Editing a minibinder against a DUF2283 protein

A tyrosine stands on a strand of the target, a DUF2283 domain-containing protein from Actinomycetes, in a site it shares with acidic side chains, small hydrophobic residues and a loop.

Target sequence: MQISYDAPADAAYIRLGGPLTPGQASQQLHSIQTPGGRGEITLDFDDAGHLLGVEVLSASAVLSPEVLAAATALD

The binder is a helical miniprotein of 90 residues, starting from this sequence: SLENMMKEFRSLEEEYIASGGKDEELLEKIKEGRDELIEELKKAKGKSKEIYKFLFQLKMSLLRTDDPNIRKNVEILIEEAKKAIEADEQ

Backbone model:
């Protein structure tokens, strides 16, 4: 499990497995509001419905400081 | 706004992918949406945070899709977003 953080965008990506290949994330549930409307989540799934990763917008408001400190920089 | 226009563009991408990458009318709408986003980027002068968020969303689109038409148009938008960021930093 890998967490990448894009500090200029204040956005994170949580990858559950290995690197994604193009087209692997064929299904999504997007525009999911976090409690209090502080951020937004998108869930990425494969054709079989397996969760591949999680996009987090407004990540500093949604992920704890400890989680963000463990994230790698997204270039 | 750049955020609202990106949500509309993403919806067009999803419809196009659902069509099997063959719907010419949807592809034209994607190209129109691309051009509208480019114009909106020019208006985002001084709004670097908004442009960085937009750039993140474009990078995520490239990570998820293998459709060559979508990838081509997203890559154009990435280059324009980078230019907009550079213009703000002088």

Every structure and outcome here is computed rather than measured, with each effect judged by comparing predicted interfaces. Each design makes edits to the template, meaning the best binder so far.

Problem: Binder R64, on helix 3, forms a salt bridge with target E55. In which direction does R64Y push predicted binding?

Solution: Nowhere; it stays about level, and the template stands. The tyrosine hydrogen-bonds to target Y13 and lies against L20, A25 and D44, which may offset the lost salt bridge.

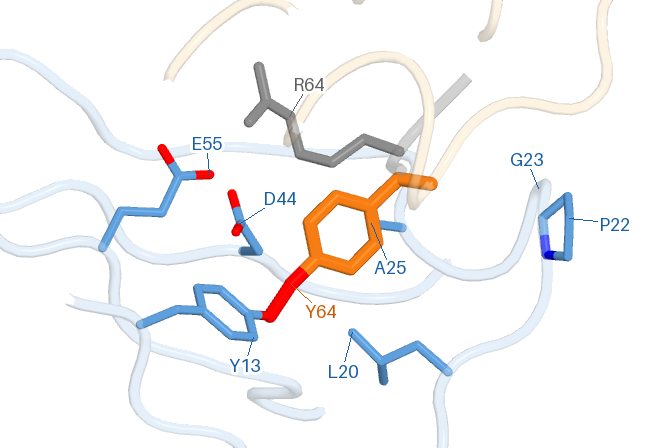
R64Y, with the old side chain gray, the new one orange, and target residues including Y13, D44 and E55 blue. The close-ups each come from a single predicted structure, whose polar contacts are dashed; the text goes by what most predictions agree on, which may be fewer bonds.

Problem: Binder E14, on helix 1, hydrogen-bonds to target H30. Is E14F a gain, a loss or neutral for predicted binding?

Solution: A large gain, and this becomes the template. The ring rests against target Q28, H30 and T42, while binder R10 gains bonds to target E40 and T42. Though polar, this patch probably favors being covered by a broad nonpolar face.

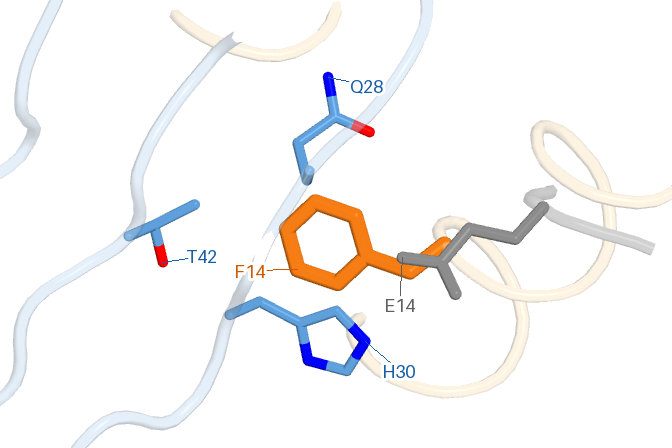
E14F beside target Q28, H30 and T42.

Problem: Binder F14 covers that patch, and R64 now pairs with target D44 and E55. If I introduce F14R and R64A, does predicted binding go down?

Solution: Yes, it drops. R14 hydrogen-bonds to target Q28 and H30 but leaves T42, and alanine cannot pair with the acids. Either edit could be responsible, and neither is kept.

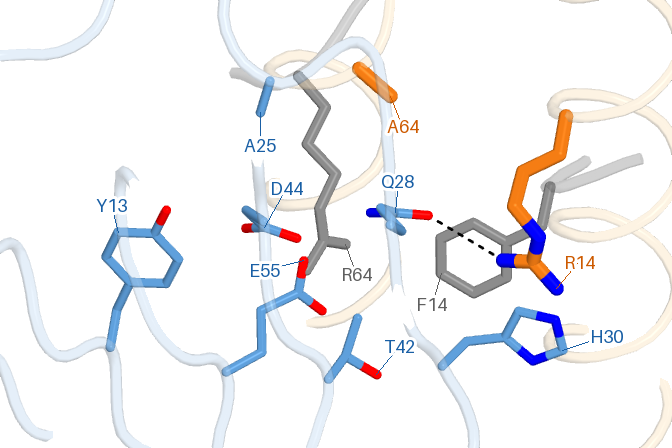
F14R and R64A with target Q28, H30, D44 and E55.

Problem: Binder R64 holds those acids, and D66 touches target P22 and G23. Would you estimate that R64K with D66Y strengthens, weakens or preserves binding?

Solution: Weakens, by this prediction. Lysine retains the salt bridges and tyrosine touches the same loop residues, so the contacts do not explain the decline.

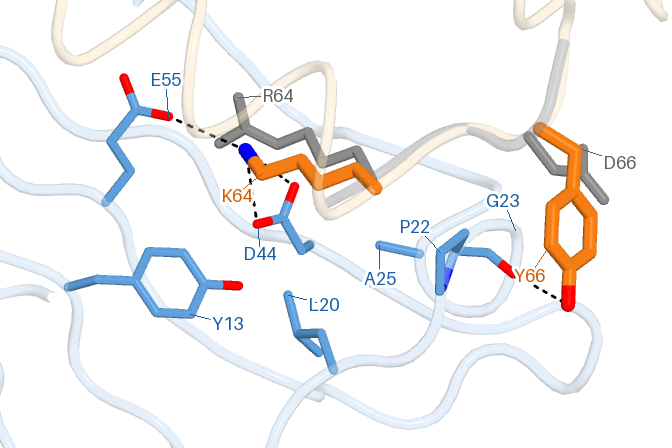
R64K and D66Y with target P22, G23, D44 and E55.

Problem: Binder F14 covers target Q28, H30 and T42, while binder F56 nestles among target D6, A9, A11, E55, L57 and L74. Would skipping F14Y with F56Y mean missing a better binder?

Solution: No, predicted binding declines. Y14 keeps only target H30, and Y56 loses target L74. An added hydroxyl may fit poorly at either site or both.

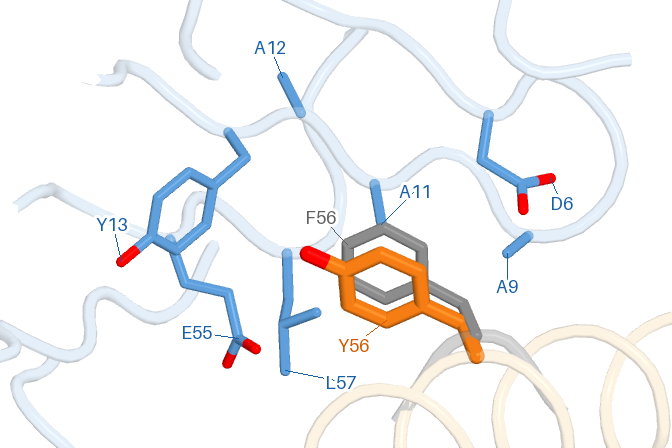
F56Y among target D6, A9, A11 and L57.

Problem: Binder M60, on helix 3, leans on target Y13. Which way does M60W push predicted binding?

Solution: Downward. Tryptophan keeps target Y13 and adds L20, but binder R10 loses its salt bridge to target E40. The very bulky ring may nudge the binder out of place.

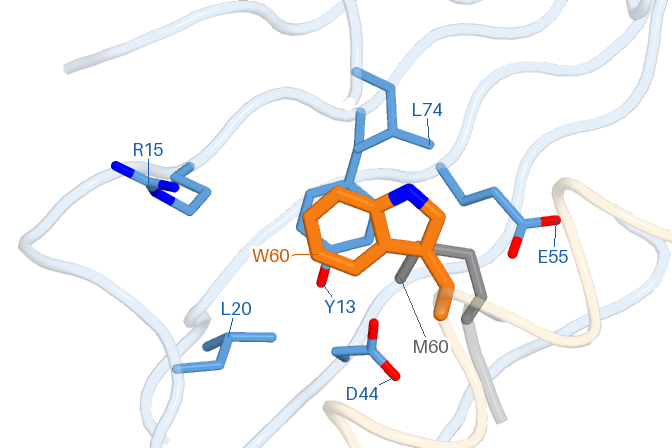
M60W near target Y13 and L20.

Problem: Binder K53 only grazes target A9 and L57, as binder T65 does target P22 and G23. Is K53M with T65V a gain, a loss or neutral?

Solution: Neutral, as modelled, so the template stays. Methionine settles against target L57, valine remains peripheral, and binder R64 loses some contacts. Small gains and losses may cancel.

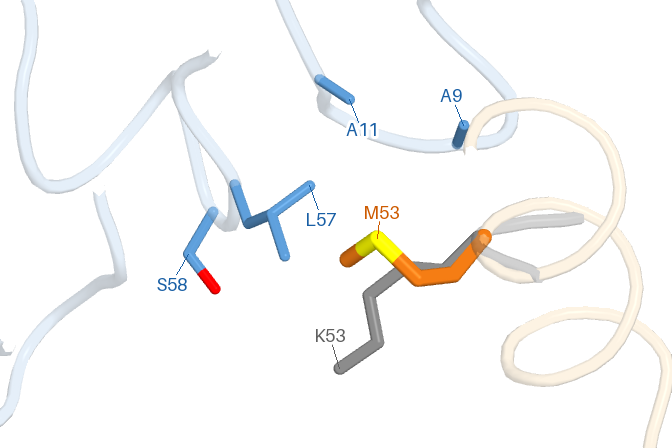
K53M near target A9 and L57.

Problem: Binder M60 still rests on target Y13. If I introduce M60R, does predicted binding go down?

Solution: No, it holds about steady, and methionine stays. Arginine hydrogen-bonds to target Y13 and pairs with D44, but binder R64 loses its packing against target A25 and D44. The arginines may compete for one spot.

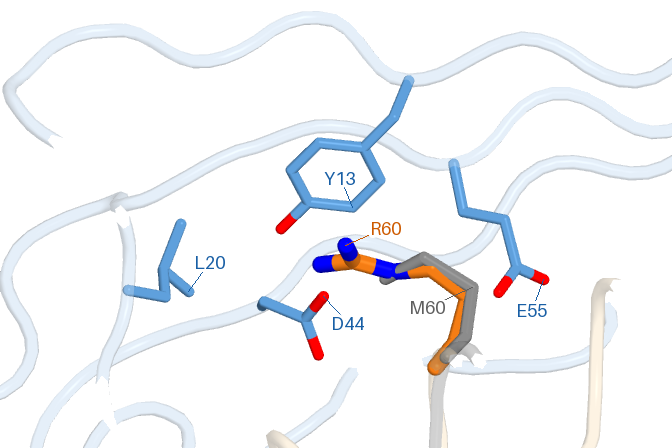
M60R with target Y13, D44 and E55.

Problem: Binder F14 covers the patch around target H30, and M60 meets target Y13. What is your estimate for F14E with M60F: stronger, weaker or preserved binding?

Solution: Much weaker, by this prediction. F60 reaches target Y13, E55 and L74, but E14 hardly meets its patch, and binder R10 loses its salt bridges. The earlier gain from E14F makes its reversal the likely cause.

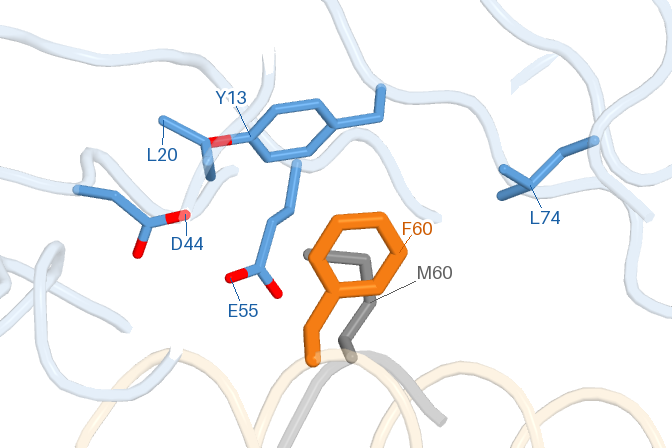
M60F beside target Y13, E55 and L74.

Problem: Binder F14 lies over target Q28, H30 and T42, and R64 pairs with target D44 and E55. Would dropping F14M with R64D from the panel mean missing a better binder?

Solution: No, predicted binding falls sharply. The complex cannot be modelled reliably, so the new contacts are unknown. Aspartate may be repelled by the target's acids, though losing the ring could also matter.

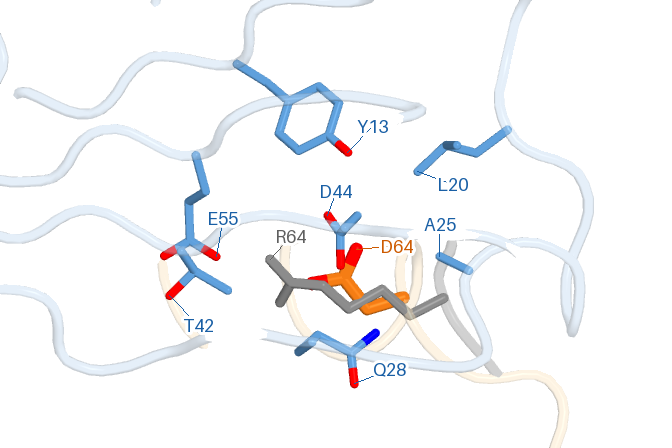
R64D, laid onto the template's pose, near target D44 and E55.

Problem: On helix 3, binder Y52 touches target P8 and A9, and F56 fills the patch around target A11 and L57. Is Y52F with F56I a gain, a loss or neutral?

Solution: A large predicted loss. The binder sits differently, with F52 finding no consistent partner and I56 just brushing target A9 and L57. Branched isoleucine may replace a flat ring poorly, but the edits are not separated.

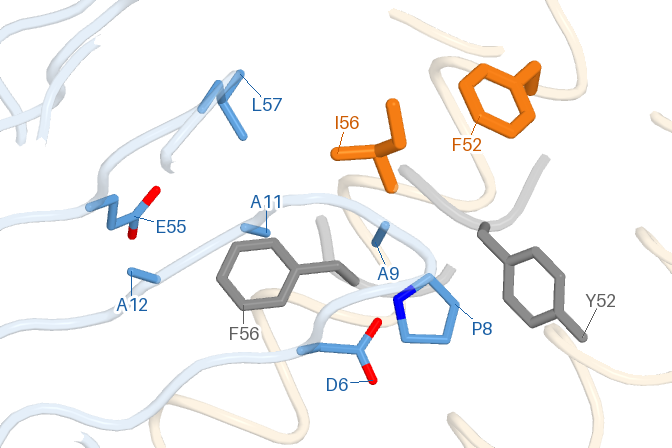
Y52F and F56I with target P8, A9, A11 and L57.

Problem: Binder Y52 meets target P8 and A9, and binder L63 meets target L20. If I introduce Y52H and L63F, does predicted binding go down?

Solution: No, it goes up, and both edits enter the template. Histidine keeps the same partners. F63 contacts target L20 and T21, and its backbone hydrogen-bonds to that of target G23, Q24 and A25. A closer hold on this loop may help, though neither edit can be credited alone.

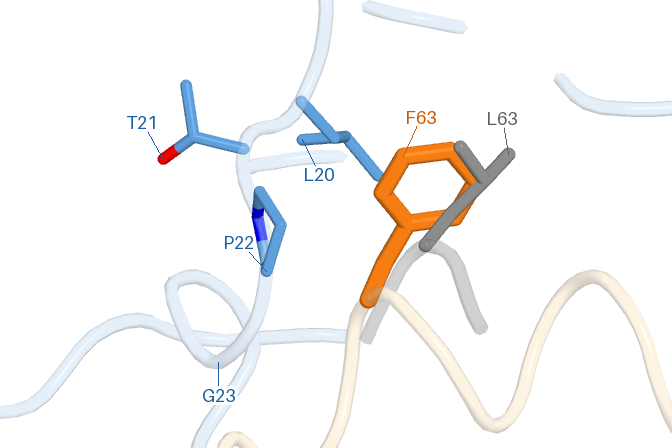
L63F beside target L20, T21, P22 and G23.

Problem: Binder F14 covers the target's H30 patch, and H52 touches target P8 and A9. Would you expect F14K with H52K to strengthen, weaken or preserve binding?

Solution: Weaken it greatly, by this estimate. K52 keeps its neighbors, but K14 offers only a hydrogen bond to the backbone of target Q28, and binder F63 loses part of its hold on the loop. Lost packing at position 14 is a plausible contributor.

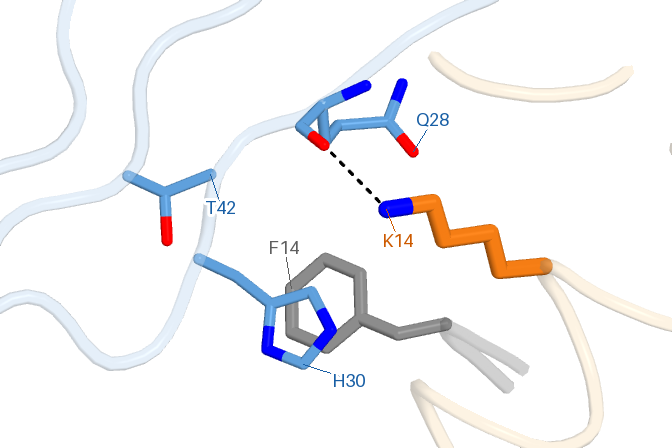
F14K with target Q28, H30 and T42.

Problem: Binder M60 touches target Y13 in this template too. In which direction does M60F alone push predicted binding?

Solution: Nowhere much, and the template is unchanged. The ring keeps target Y13 and adds L74 without evident benefit. This supports blaming F14E for the earlier paired loss, although the template differs.

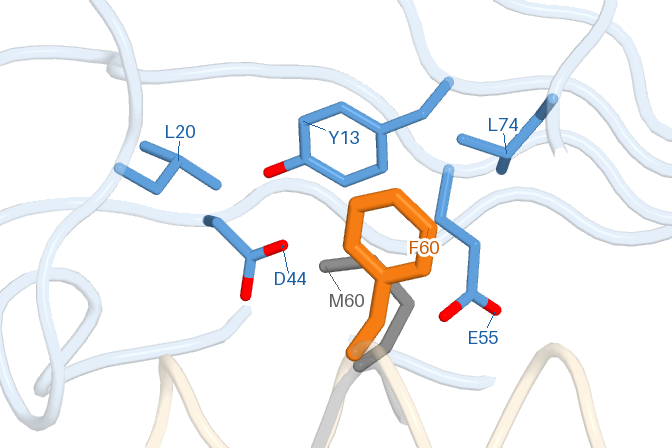
M60F near target Y13 and L74.

Problem: Binder F63 holds the target loop from L20 to A25, while T65, just past helix 3, skims target G23. Is F63L with T65Y a gain, a loss or neutral?

Solution: A predicted gain, giving a new template. The restored leucine makes little contact, but Y65 lies against target Q28 and hydrogen-bonds to it, and binder R64 regains its backbone bond to target G23. Together these probably outweigh what F63 supplied.

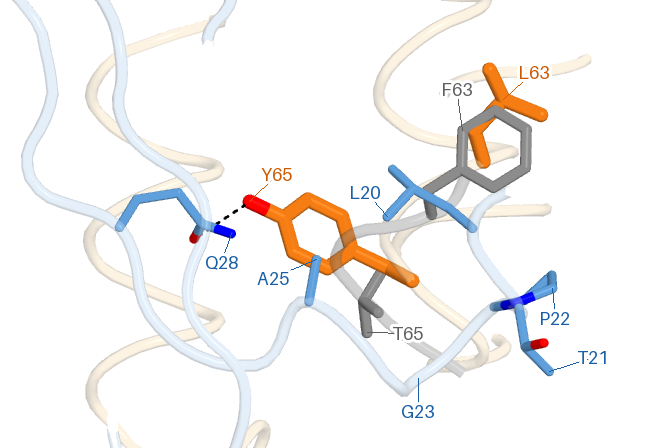
F63L and T65Y with target L20, G23 and Q28.

Problem: Binder F14 still spans target Q28, H30 and T42. If I introduce F14M alone, does predicted binding go down?

Solution: Yes, it drops. Methionine keeps target Q28 and H30 but misses T42, and binder R10 loses its bridge to target E40. A flexible chain seems to cover this surface less well than a ring.

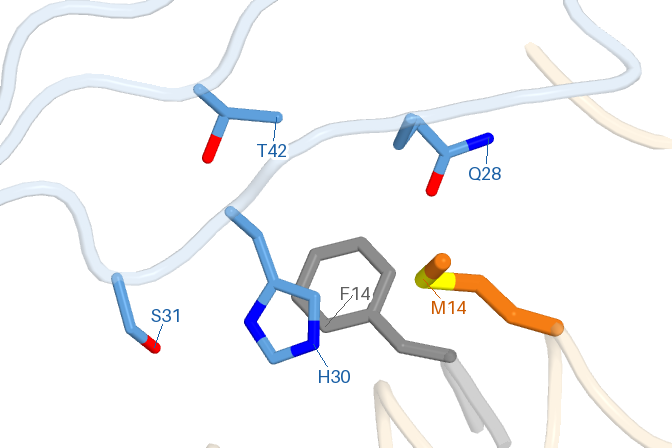
F14M beside target Q28, H30 and T42.

Problem: Binder F56 sits among target D6, A9, A11, E55, L57 and L74, and binder D66 touches target P22 and G23. By your estimate, does F56Q with D66Q strengthen, weaken or preserve binding?

Solution: It weakens predicted binding severely. Q66 keeps its loop contacts, whereas Q56 loses target E55, L57 and L74. A polar amide probably suits those leucines poorly, though D66Q may contribute.

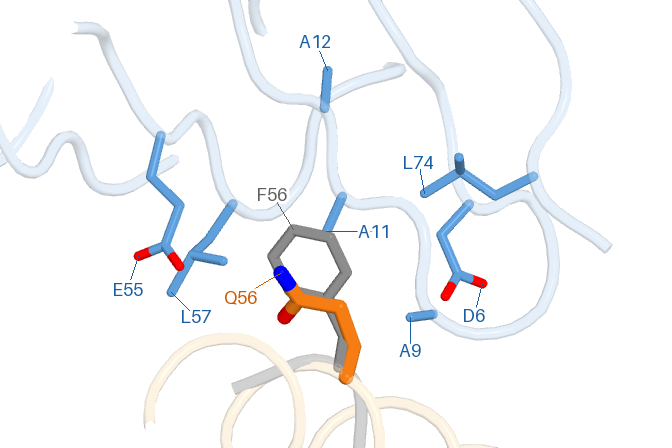
F56Q among target A9, A11, L57 and L74.

Problem: Binder F56 has those same neighbors, including the target's alanines and leucines. Would leaving out F56M mean missing a better binder?

Solution: No, predicted binding declines steeply. Methionine retains target D6, A9 and L74 but loses A11, E55 and L57. This single edit suggests that hydrophobicity is not enough, and that the ring's shape matters.

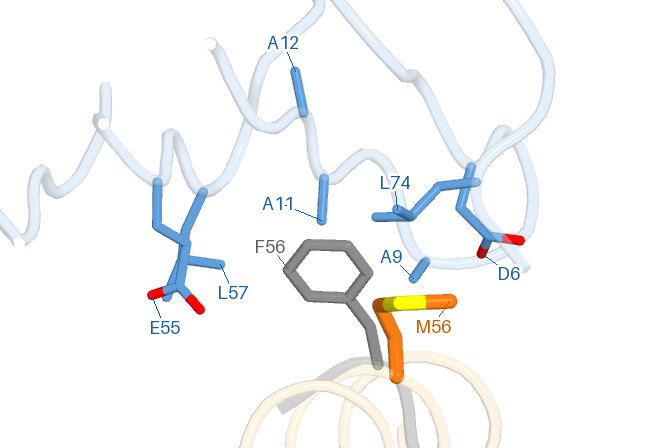
F56M among target A11, E55, L57 and L74.

The best design overall carries E14F, Y52H and T65Y. It has a confidently modelled interface and is predicted to bind far better than the start.

Final sequence: SLENMMKEFRSLEFEYIASGGKDEELLEKIKEGRDELIEELKKAKGKSKEIHKFLFQLKMSLLRYDDPNIRKNVEILIEEAKKAIEADEQ

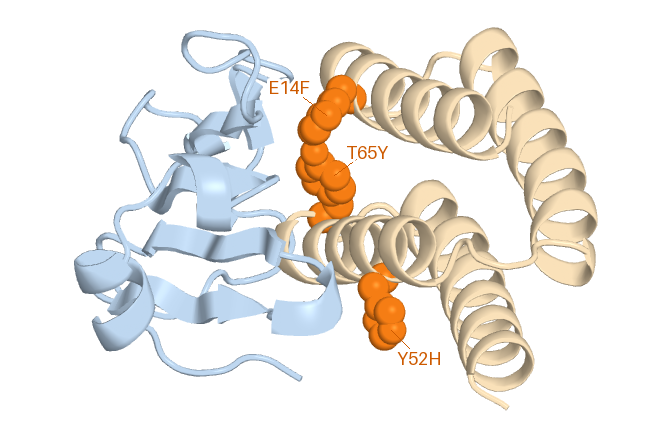
The final complex, with the target pale blue, the binder pale orange, and side chains that differ from the start as orange spheres.

Against this target, the predictions favor two phenylalanine anchors: binder F14 over target Q28, H30 and T42, and binder F56 among target A9, A11, L57 and L74. Around them, binder arginines meet the target's acids, R10 pairing with E40 and E55, and R64 with D44 and E55. Tyrosine also serves at position 64.

At the edges, the favored binder places Y65 against target Q28 and H52 against target P8 and A9, although each arrives with another edit. Binder position 60, beside target Y13, accepts methionine, arginine or phenylalanine.

The predictions argue against tryptophan at 60 and, less certainly because the edits are paired, against alanine or aspartate at 64. Above all, they favor keeping both anchors, since every design that replaces either phenylalanine fares worse, even with hydrophobic methionine in its place.